Substitutions in a minibinder directed at a DUF669 domain-containing protein

The target was a DUF669 domain-containing protein from a Planctomycetota bacterium.

Target sequence: MKLDFSTIEDSESFISIPEGTYLCRIAEVRESLTRDGSPRWSLRLEVAEGDYAGRTAAWDSLVFSERGLPRVKHVLALLGFDVTGTVELLPGDLVDLRARAQCMIEEYEDRLTGKRQRRLRVPYSGYESANGNGNGRHR

Starting binder sequence: PDFEAVYRRLTPEGQELFADFVGHLQFIGVEDLRPEELRRQLRSWQRDFDKVENAADRQIFSELAEALAQ

The two are predicted to dock like this:
Amino acid sequence: MKLDFSTIEDSESFISIPEGTYLCRIAEVRESLTRDGSPRWSLRLEVAEGDYAGRTAAWDSLVFSERGLPRVKHVLALLGFDVTGTVELLPGDLVDLRARAQCMIEEYEDRLTGKRQRRLRVPYSGYESANGNGNGRHR
Amino acid sequence: PDFEAVYRRLTPEGQELFADFVGHLQFIGVEDLRPEELRRQLRSWQRDFDKVENAADRQIFSELAEALAQ
């Protein structure tokens, strides 16, 4: 059976929170491979406080390719890891860590229907350190 | 399968898990995945589907997984 998300307008329109910057918790990390075979970790960002606490804000990825590593380093530093040397990580090491994440609506045109579709994404530089992130001293 | 119809049949807790599942597949670009990687992702999500407390929701997810395996 083929999956065709482009015809599922209502499910694609389910943005559960408004745009904004939220204190988020990494609720889970899922491993996958990119098309070229690079490891990818998908982070499910869950709002940690406020009226939307508990809702999934956005997915974001860390891609462990040559082109993706600068962002990986940036995000890990914001999460409190010492990135000045060799870092050994498992996906579970990121779970429950916190960061402030800018969540912005990304609009794109569905090529099959011509209709605009919307989702929340974290921009490339959309993370900030979270106060009270267990470590608290990495800034 | 009709994902909107699936969504509407689920309890709120099932709907949250289903939305996370669909959101993740869209985020990683399911159309760009190799068949083996797609199967691995489906097996991974099946583990979360199996943990759902509501038995009717679990049955709906089981039907979904069978349909997607084809």

All structures and binding effects described here were predicted by computation, and none should be taken as an experimental finding.

1. The first candidate changed the starting binder from V to L at position 22, F to W at 27, E to D at 37 and Q to R at 41. Binding was expected to decrease sharply relative to this parent. F27 had rested on target W59, D60 and S61, while E37 and Q41 had hydrogen-bonded to the target backbone. The candidate could not be placed reliably, so the cause remained uncertain.

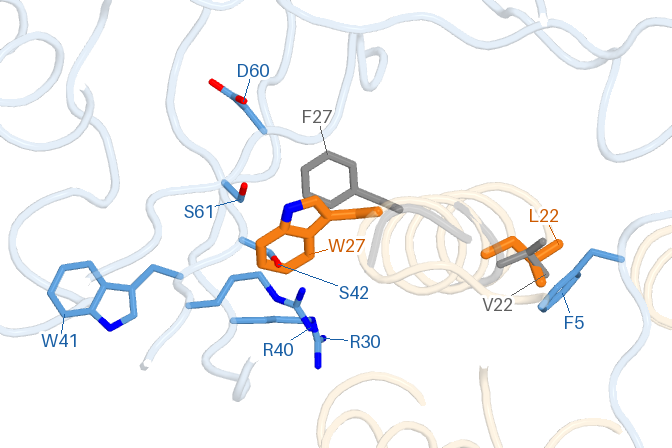
F to W at 27 and V to L at 22, overlaid on the parent's pose near target S42, D60 and S61, with old side chains gray, new ones orange and target residues blue. These views use one predicted model apiece and draw its polar contacts as dashes; some don't hold up in repeat predictions, and the text doesn't count them.

2. The substitutions V to Y at position 22, H to N at 24 and F to L at 27 greatly improved predicted affinity, and this candidate became the parent. V22 had made no lasting contact, whereas Y22 lay against target F14 and hydrogen-bonded to target Y108 and D110, using both its ring and its hydroxyl. N24 preserved the hydrogen bond to target S42, and L27 kept the contacts of F27 while adding S42. The tyrosine was a plausible contributor, though it was not tested alone.

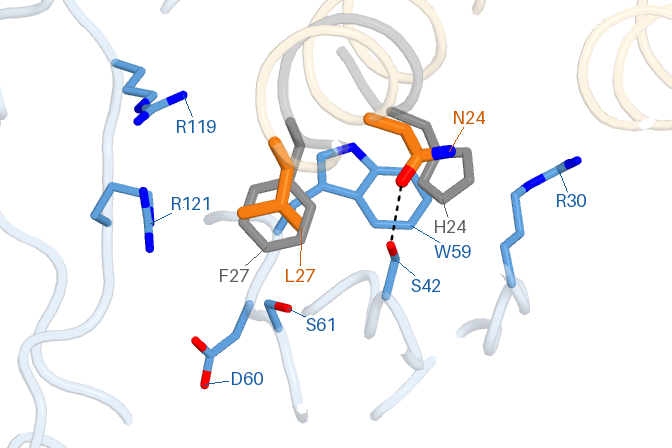
F to L at 27 and H to N at 24, with target R30, S42 and W59.

3. The model suggested that G to P at position 23, D to L at 32 and E to Q at 37 severely hindered recognition of the target. No dependable complex emerged. D32 had formed salt bridges with target R35 and R111, which leucine cannot make, and proline may have distorted the binder's second helix.

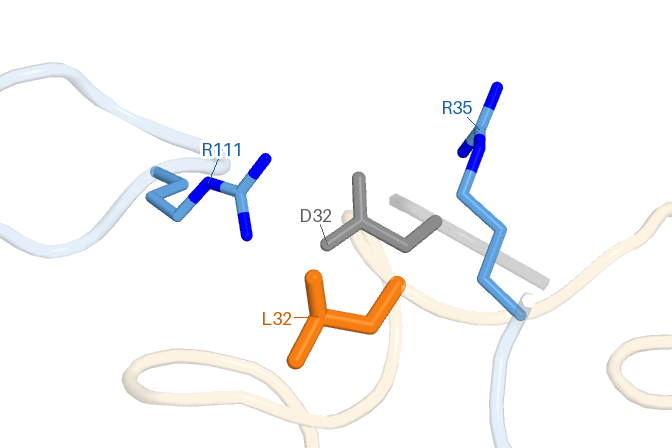
D to L at 32, overlaid on the parent's pose beside target R35 and R111.

4. Carrying I to M at position 28 and E to R at 31, the binder was predicted to attach far less firmly. M28 still lay against target R40 but lacked the backbone hydrogen bond that I28 had made to it. R31 gained a backbone hydrogen bond to target R35, yet replaced a salt bridge to target R111 with a probably unfavorable pairing of positive charges.

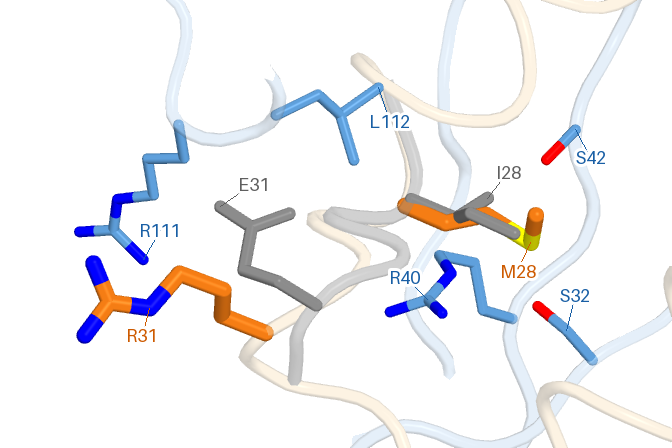
I to M at 28 and E to R at 31, with target R40 and R111.

5. With R to E at position 8, L to A at 27 and E to H at 31, binding was expected to fall well below the parent's. Position 8 made no steady contact either way. The small A27 reached only target W59, and H31 lost the salt bridge to target R111. The bridge between binder D20 and target R44 also disappeared, leaving several possible causes.

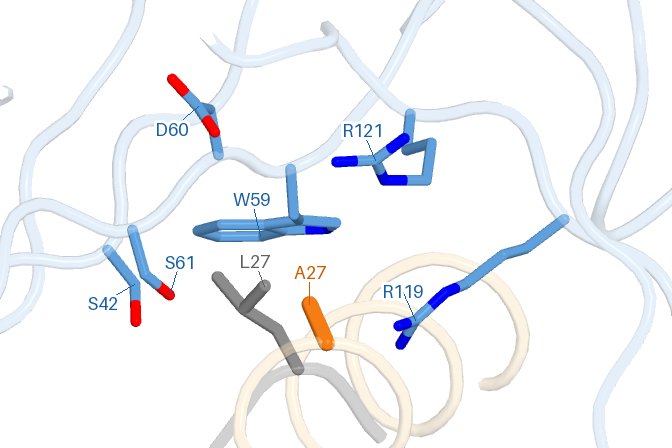
L to A at 27, with target S42, W59, D60 and S61.

6. Substituting Y to N at position 7 and E to S at 37 greatly weakened predicted affinity. N7 still touched target F14, though without an aromatic ring to offer it. E37 had lain against target S32 and hydrogen-bonded to the backbone of L33, and serine, apparently too short, did neither.

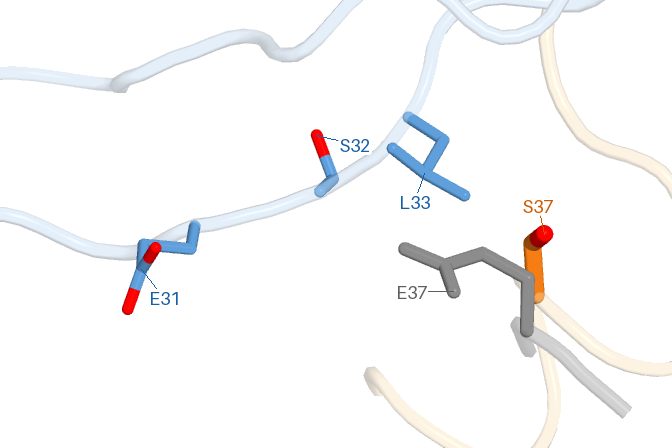
E to S at 37, with target S32 and L33.

7. According to the model, A to L at position 19 and D to Q at 20 enhanced recognition, making this candidate the parent. L19 packed against target F14, which alanine had only grazed. Q20 gave up the salt bridge to target R44 and the hydrogen bond to T56, but still rested on R44 and kept a backbone hydrogen bond to W59. Added hydrophobic contact or the removal of a negative charge near target E28 may have compensated.

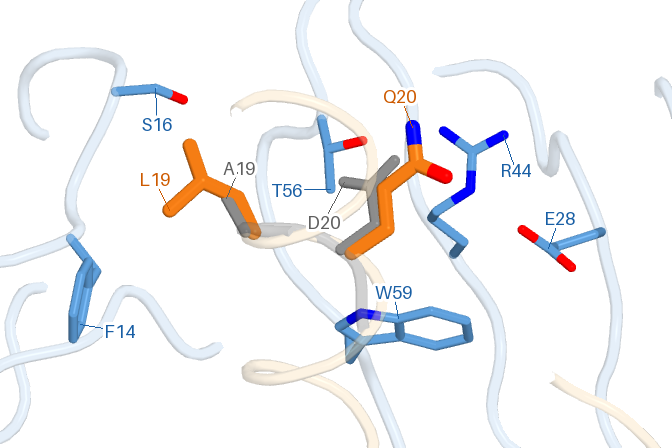
D to Q at 20 and A to L at 19, with target F14, E28 and R44.

8. Bearing L to I at position 19, N to D at 24, E to D at 31 and E to Q at 37, the binder was predicted to hold much less firmly. These positions had engaged target F14, S42, R111 and L33, respectively. Each substitution was chemically modest, but the complex could not be modelled with confidence, and no individual effect could be traced.

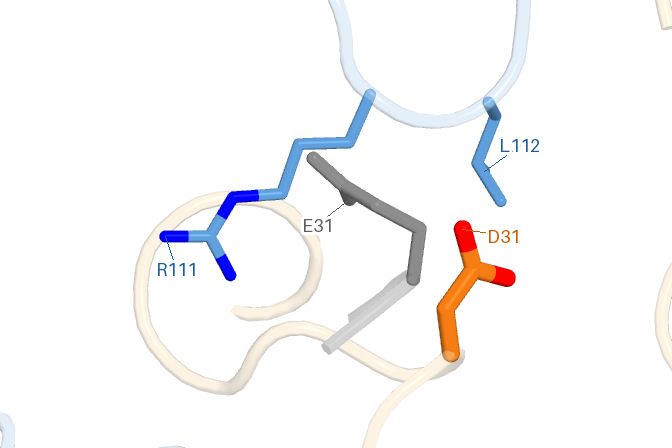
E to D at 31, with target R111 and L112.

9. Given E to D at position 4, N to F at 24, L to V at 27 and A to I at 65, binding was expected to increase, and the candidate became the parent. F24 traded the hydrogen bond to target S42 for packing across R30, S42 and W59, a strand surface that appeared to suit a flat ring. V27 touched only W59, perhaps leaving room for that ring. D4 lost a salt bridge to target K115 and sat near the like-charged E12, while I65 stayed outside the interface. The gain could be assigned only to the combination.

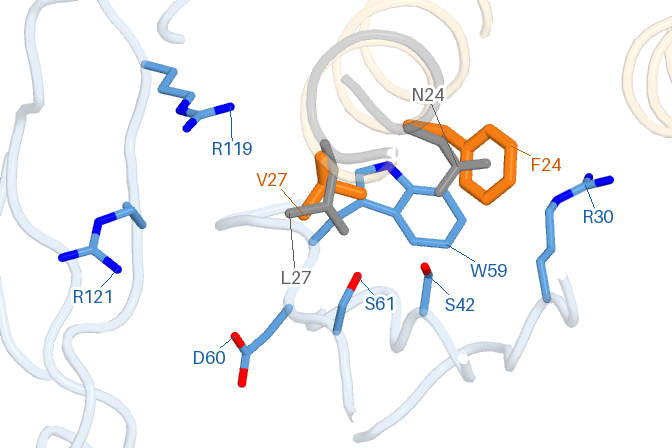
L to V at 27 and N to F at 24, with target R30, S42 and W59.

10. The pair L to A at position 19 and S to D at 44 left predicted affinity about the same, and the parent was retained. A19 scarcely reached target F14, and D44 lost the serine's hydrogen bond to target R30. New contacts from the binder's first helix to target E12 and K115 may have offset these losses. Leucine at 19 thus seemed dispensable in this setting.

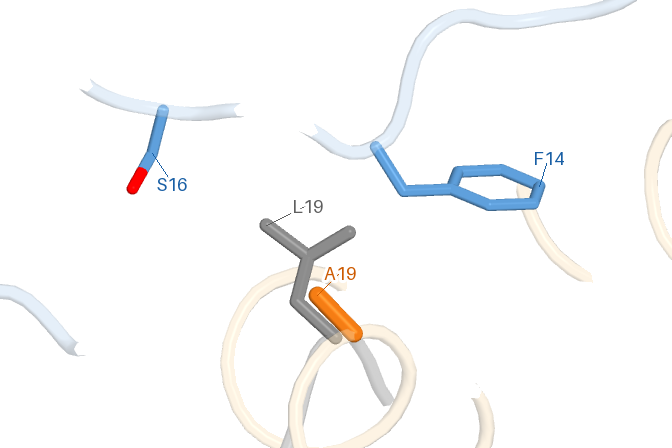
L to A at 19, with target F14 and S16.

11. The model indicated that Q to Y at position 20, Y to L at 22, I to E at 28 and R to F at 34 strongly hindered recognition. It gave no trustworthy binding arrangement. Leucine could not reproduce the hydrogen bonds from Y22 to target Y108 and D110, but the positions facing target R44, R40 and R35 had changed too.

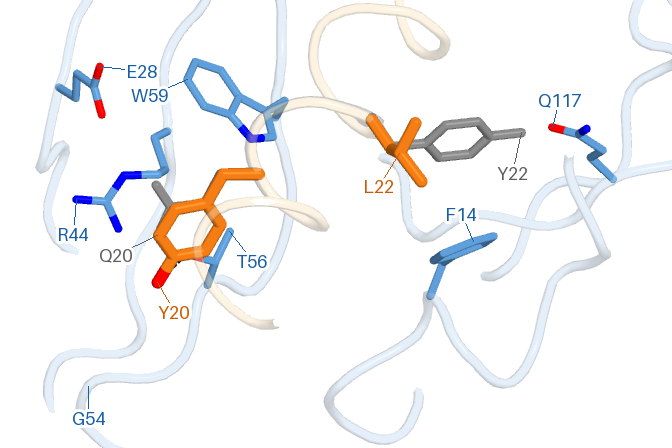
Q to Y at 20 and Y to L at 22, with target F14, R44 and W59.

12. With P to M at position 1, I to V at 28, E to G at 31 and Q to L at 41, the binder was predicted to attach far more loosely. Position 1 remained marginal, and V28 kept both interactions with target R40. G31 lost contact with target R111, and L41 could not replace the glutamine's hydrogen bond to the backbone of target E31. These polar losses offered the likeliest explanation.

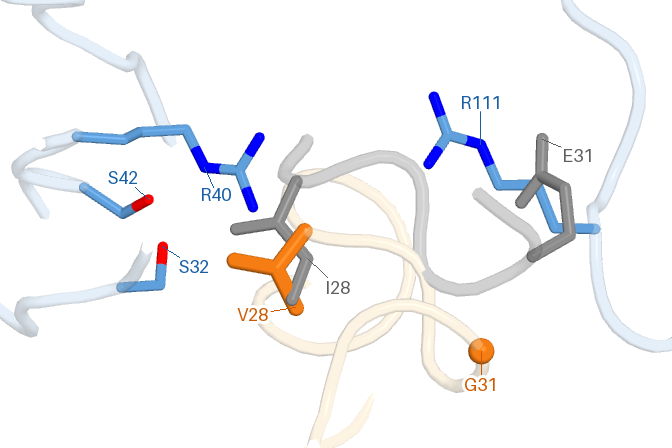
I to V at 28 and E to G at 31, with target R40 and R111.

13. For Q to K at position 20 and E to D at both 31 and 37, binding was expected to decrease relative to the parent. K20 kept the glutamine's contacts but brought a positive charge close to target R44. D31 preserved the salt bridge to target R111, whereas the shortened D37 barely reached target L33. Repulsion and lost reach may both have contributed.

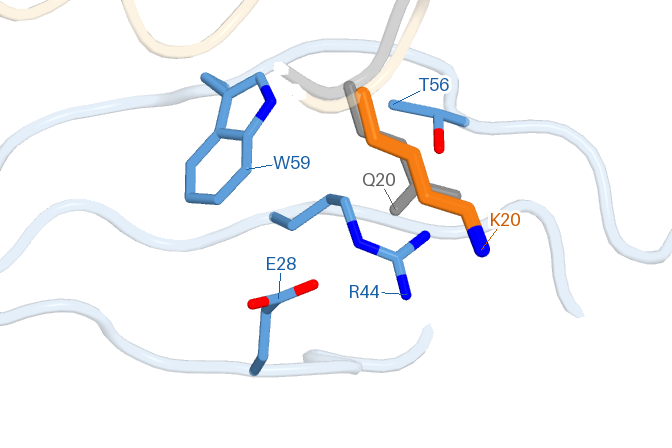
Q to K at 20, with target E28, R44 and W59.

14. The substitutions Y to W at position 7, E to D at 16, F to L at 24 and R to Y at 40 markedly weakened predicted affinity. W7 added contact with target I15, D16 engaged target R55 and T56, and Y40 made no steady contact. L24 retained target R30 but lost S42 and W59, consistent with the ring having been useful. The whole binder also shifted, complicating any attribution.

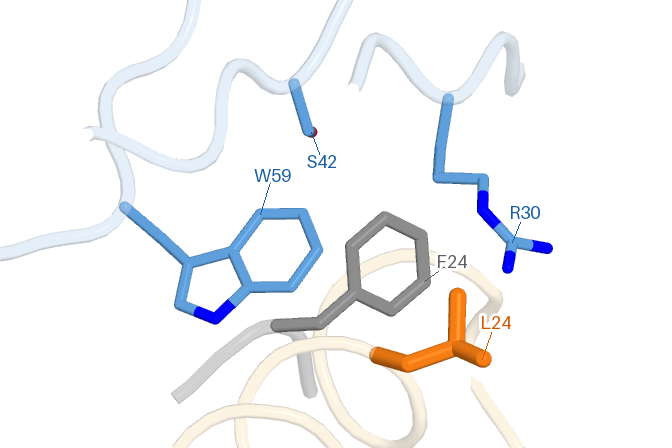
F to L at 24, with target R30, S42 and W59.

15. In the model, V to K at position 27 and E to R at 31 greatly impaired recognition. K27 reached beyond target W59 to D60 and S61, forming a salt bridge with D60. R31, however, left target R111 for L112. The new ion pair apparently did not repay the lost one or the cost of placing lysine in a packed site.

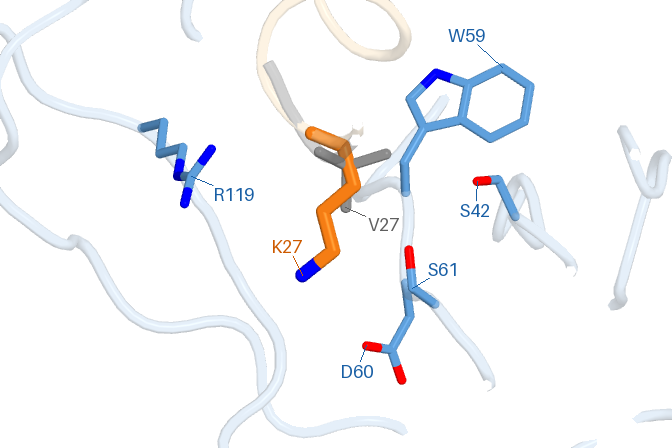
V to K at 27, with target W59, D60 and S61.

16. Carrying F to L at position 18, R to E at 34 and E to V at 37, the binder was predicted to attach much less firmly. F18 had packed against target F14, while R34 and E37 had hydrogen-bonded to the backbone of target R35 and L33. None of the replacements held a steady contact, so the decline probably reflected several losses.

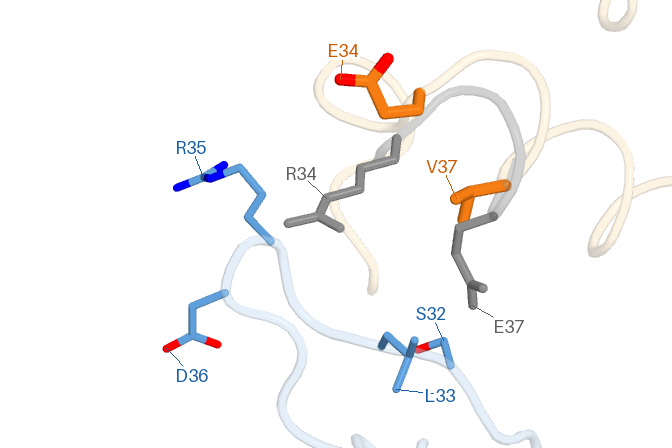
E to V at 37 and R to E at 34, with target S32, L33 and R35.

Candidate 9 was the best overall, with a confidently modelled interface and far stronger predicted binding than the starting binder. Relative to the start, it carried D4, L19, Q20, Y22, F24, V27 and I65.

Final binder sequence: PDFDAVYRRLTPEGQELFLQFYGFLQVIGVEDLRPEELRRQLRSWQRDFDKVENAADRQIFSELIEALAQ

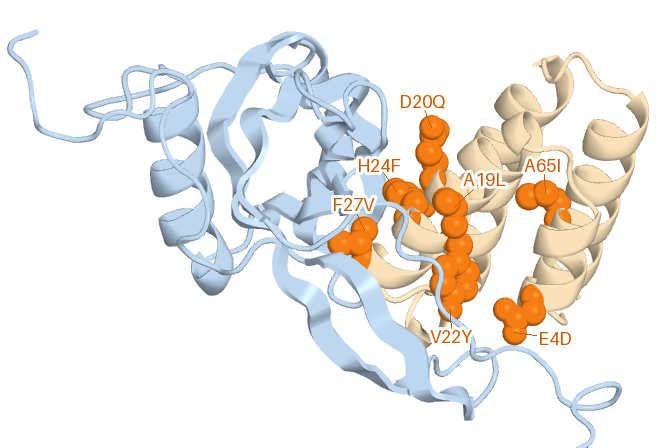
The final complex, with the target pale blue, the binder pale orange and side chains that differ from the start as orange spheres.

For this target, the predictions favored hydrophobic packing bordered by polar contacts, although substitutions were always tested in groups. Target F14 was best surrounded by aromatic binder residues at 3, 7, 18 and 22, with Y22 also hydrogen-bonding to target Y108 and D110. The surface around target R30 and W59 suited binder F24 and W45, with a medium aliphatic residue at 27. Neutral Q20 was favored beside target R44, and I28 against target R40.

The predictions also favored acidic residues at binder positions 31 and 32, facing target R111, and the long polar side chains of R34, E37 and Q41, which reached the target backbone. Every candidate that altered binder E31 or E37 fared worse. The changes to avoid, on this computed evidence, were positive charges at 20, 27 or 31, a shorter or uncharged residue at 37, and loss of the rings around target F14.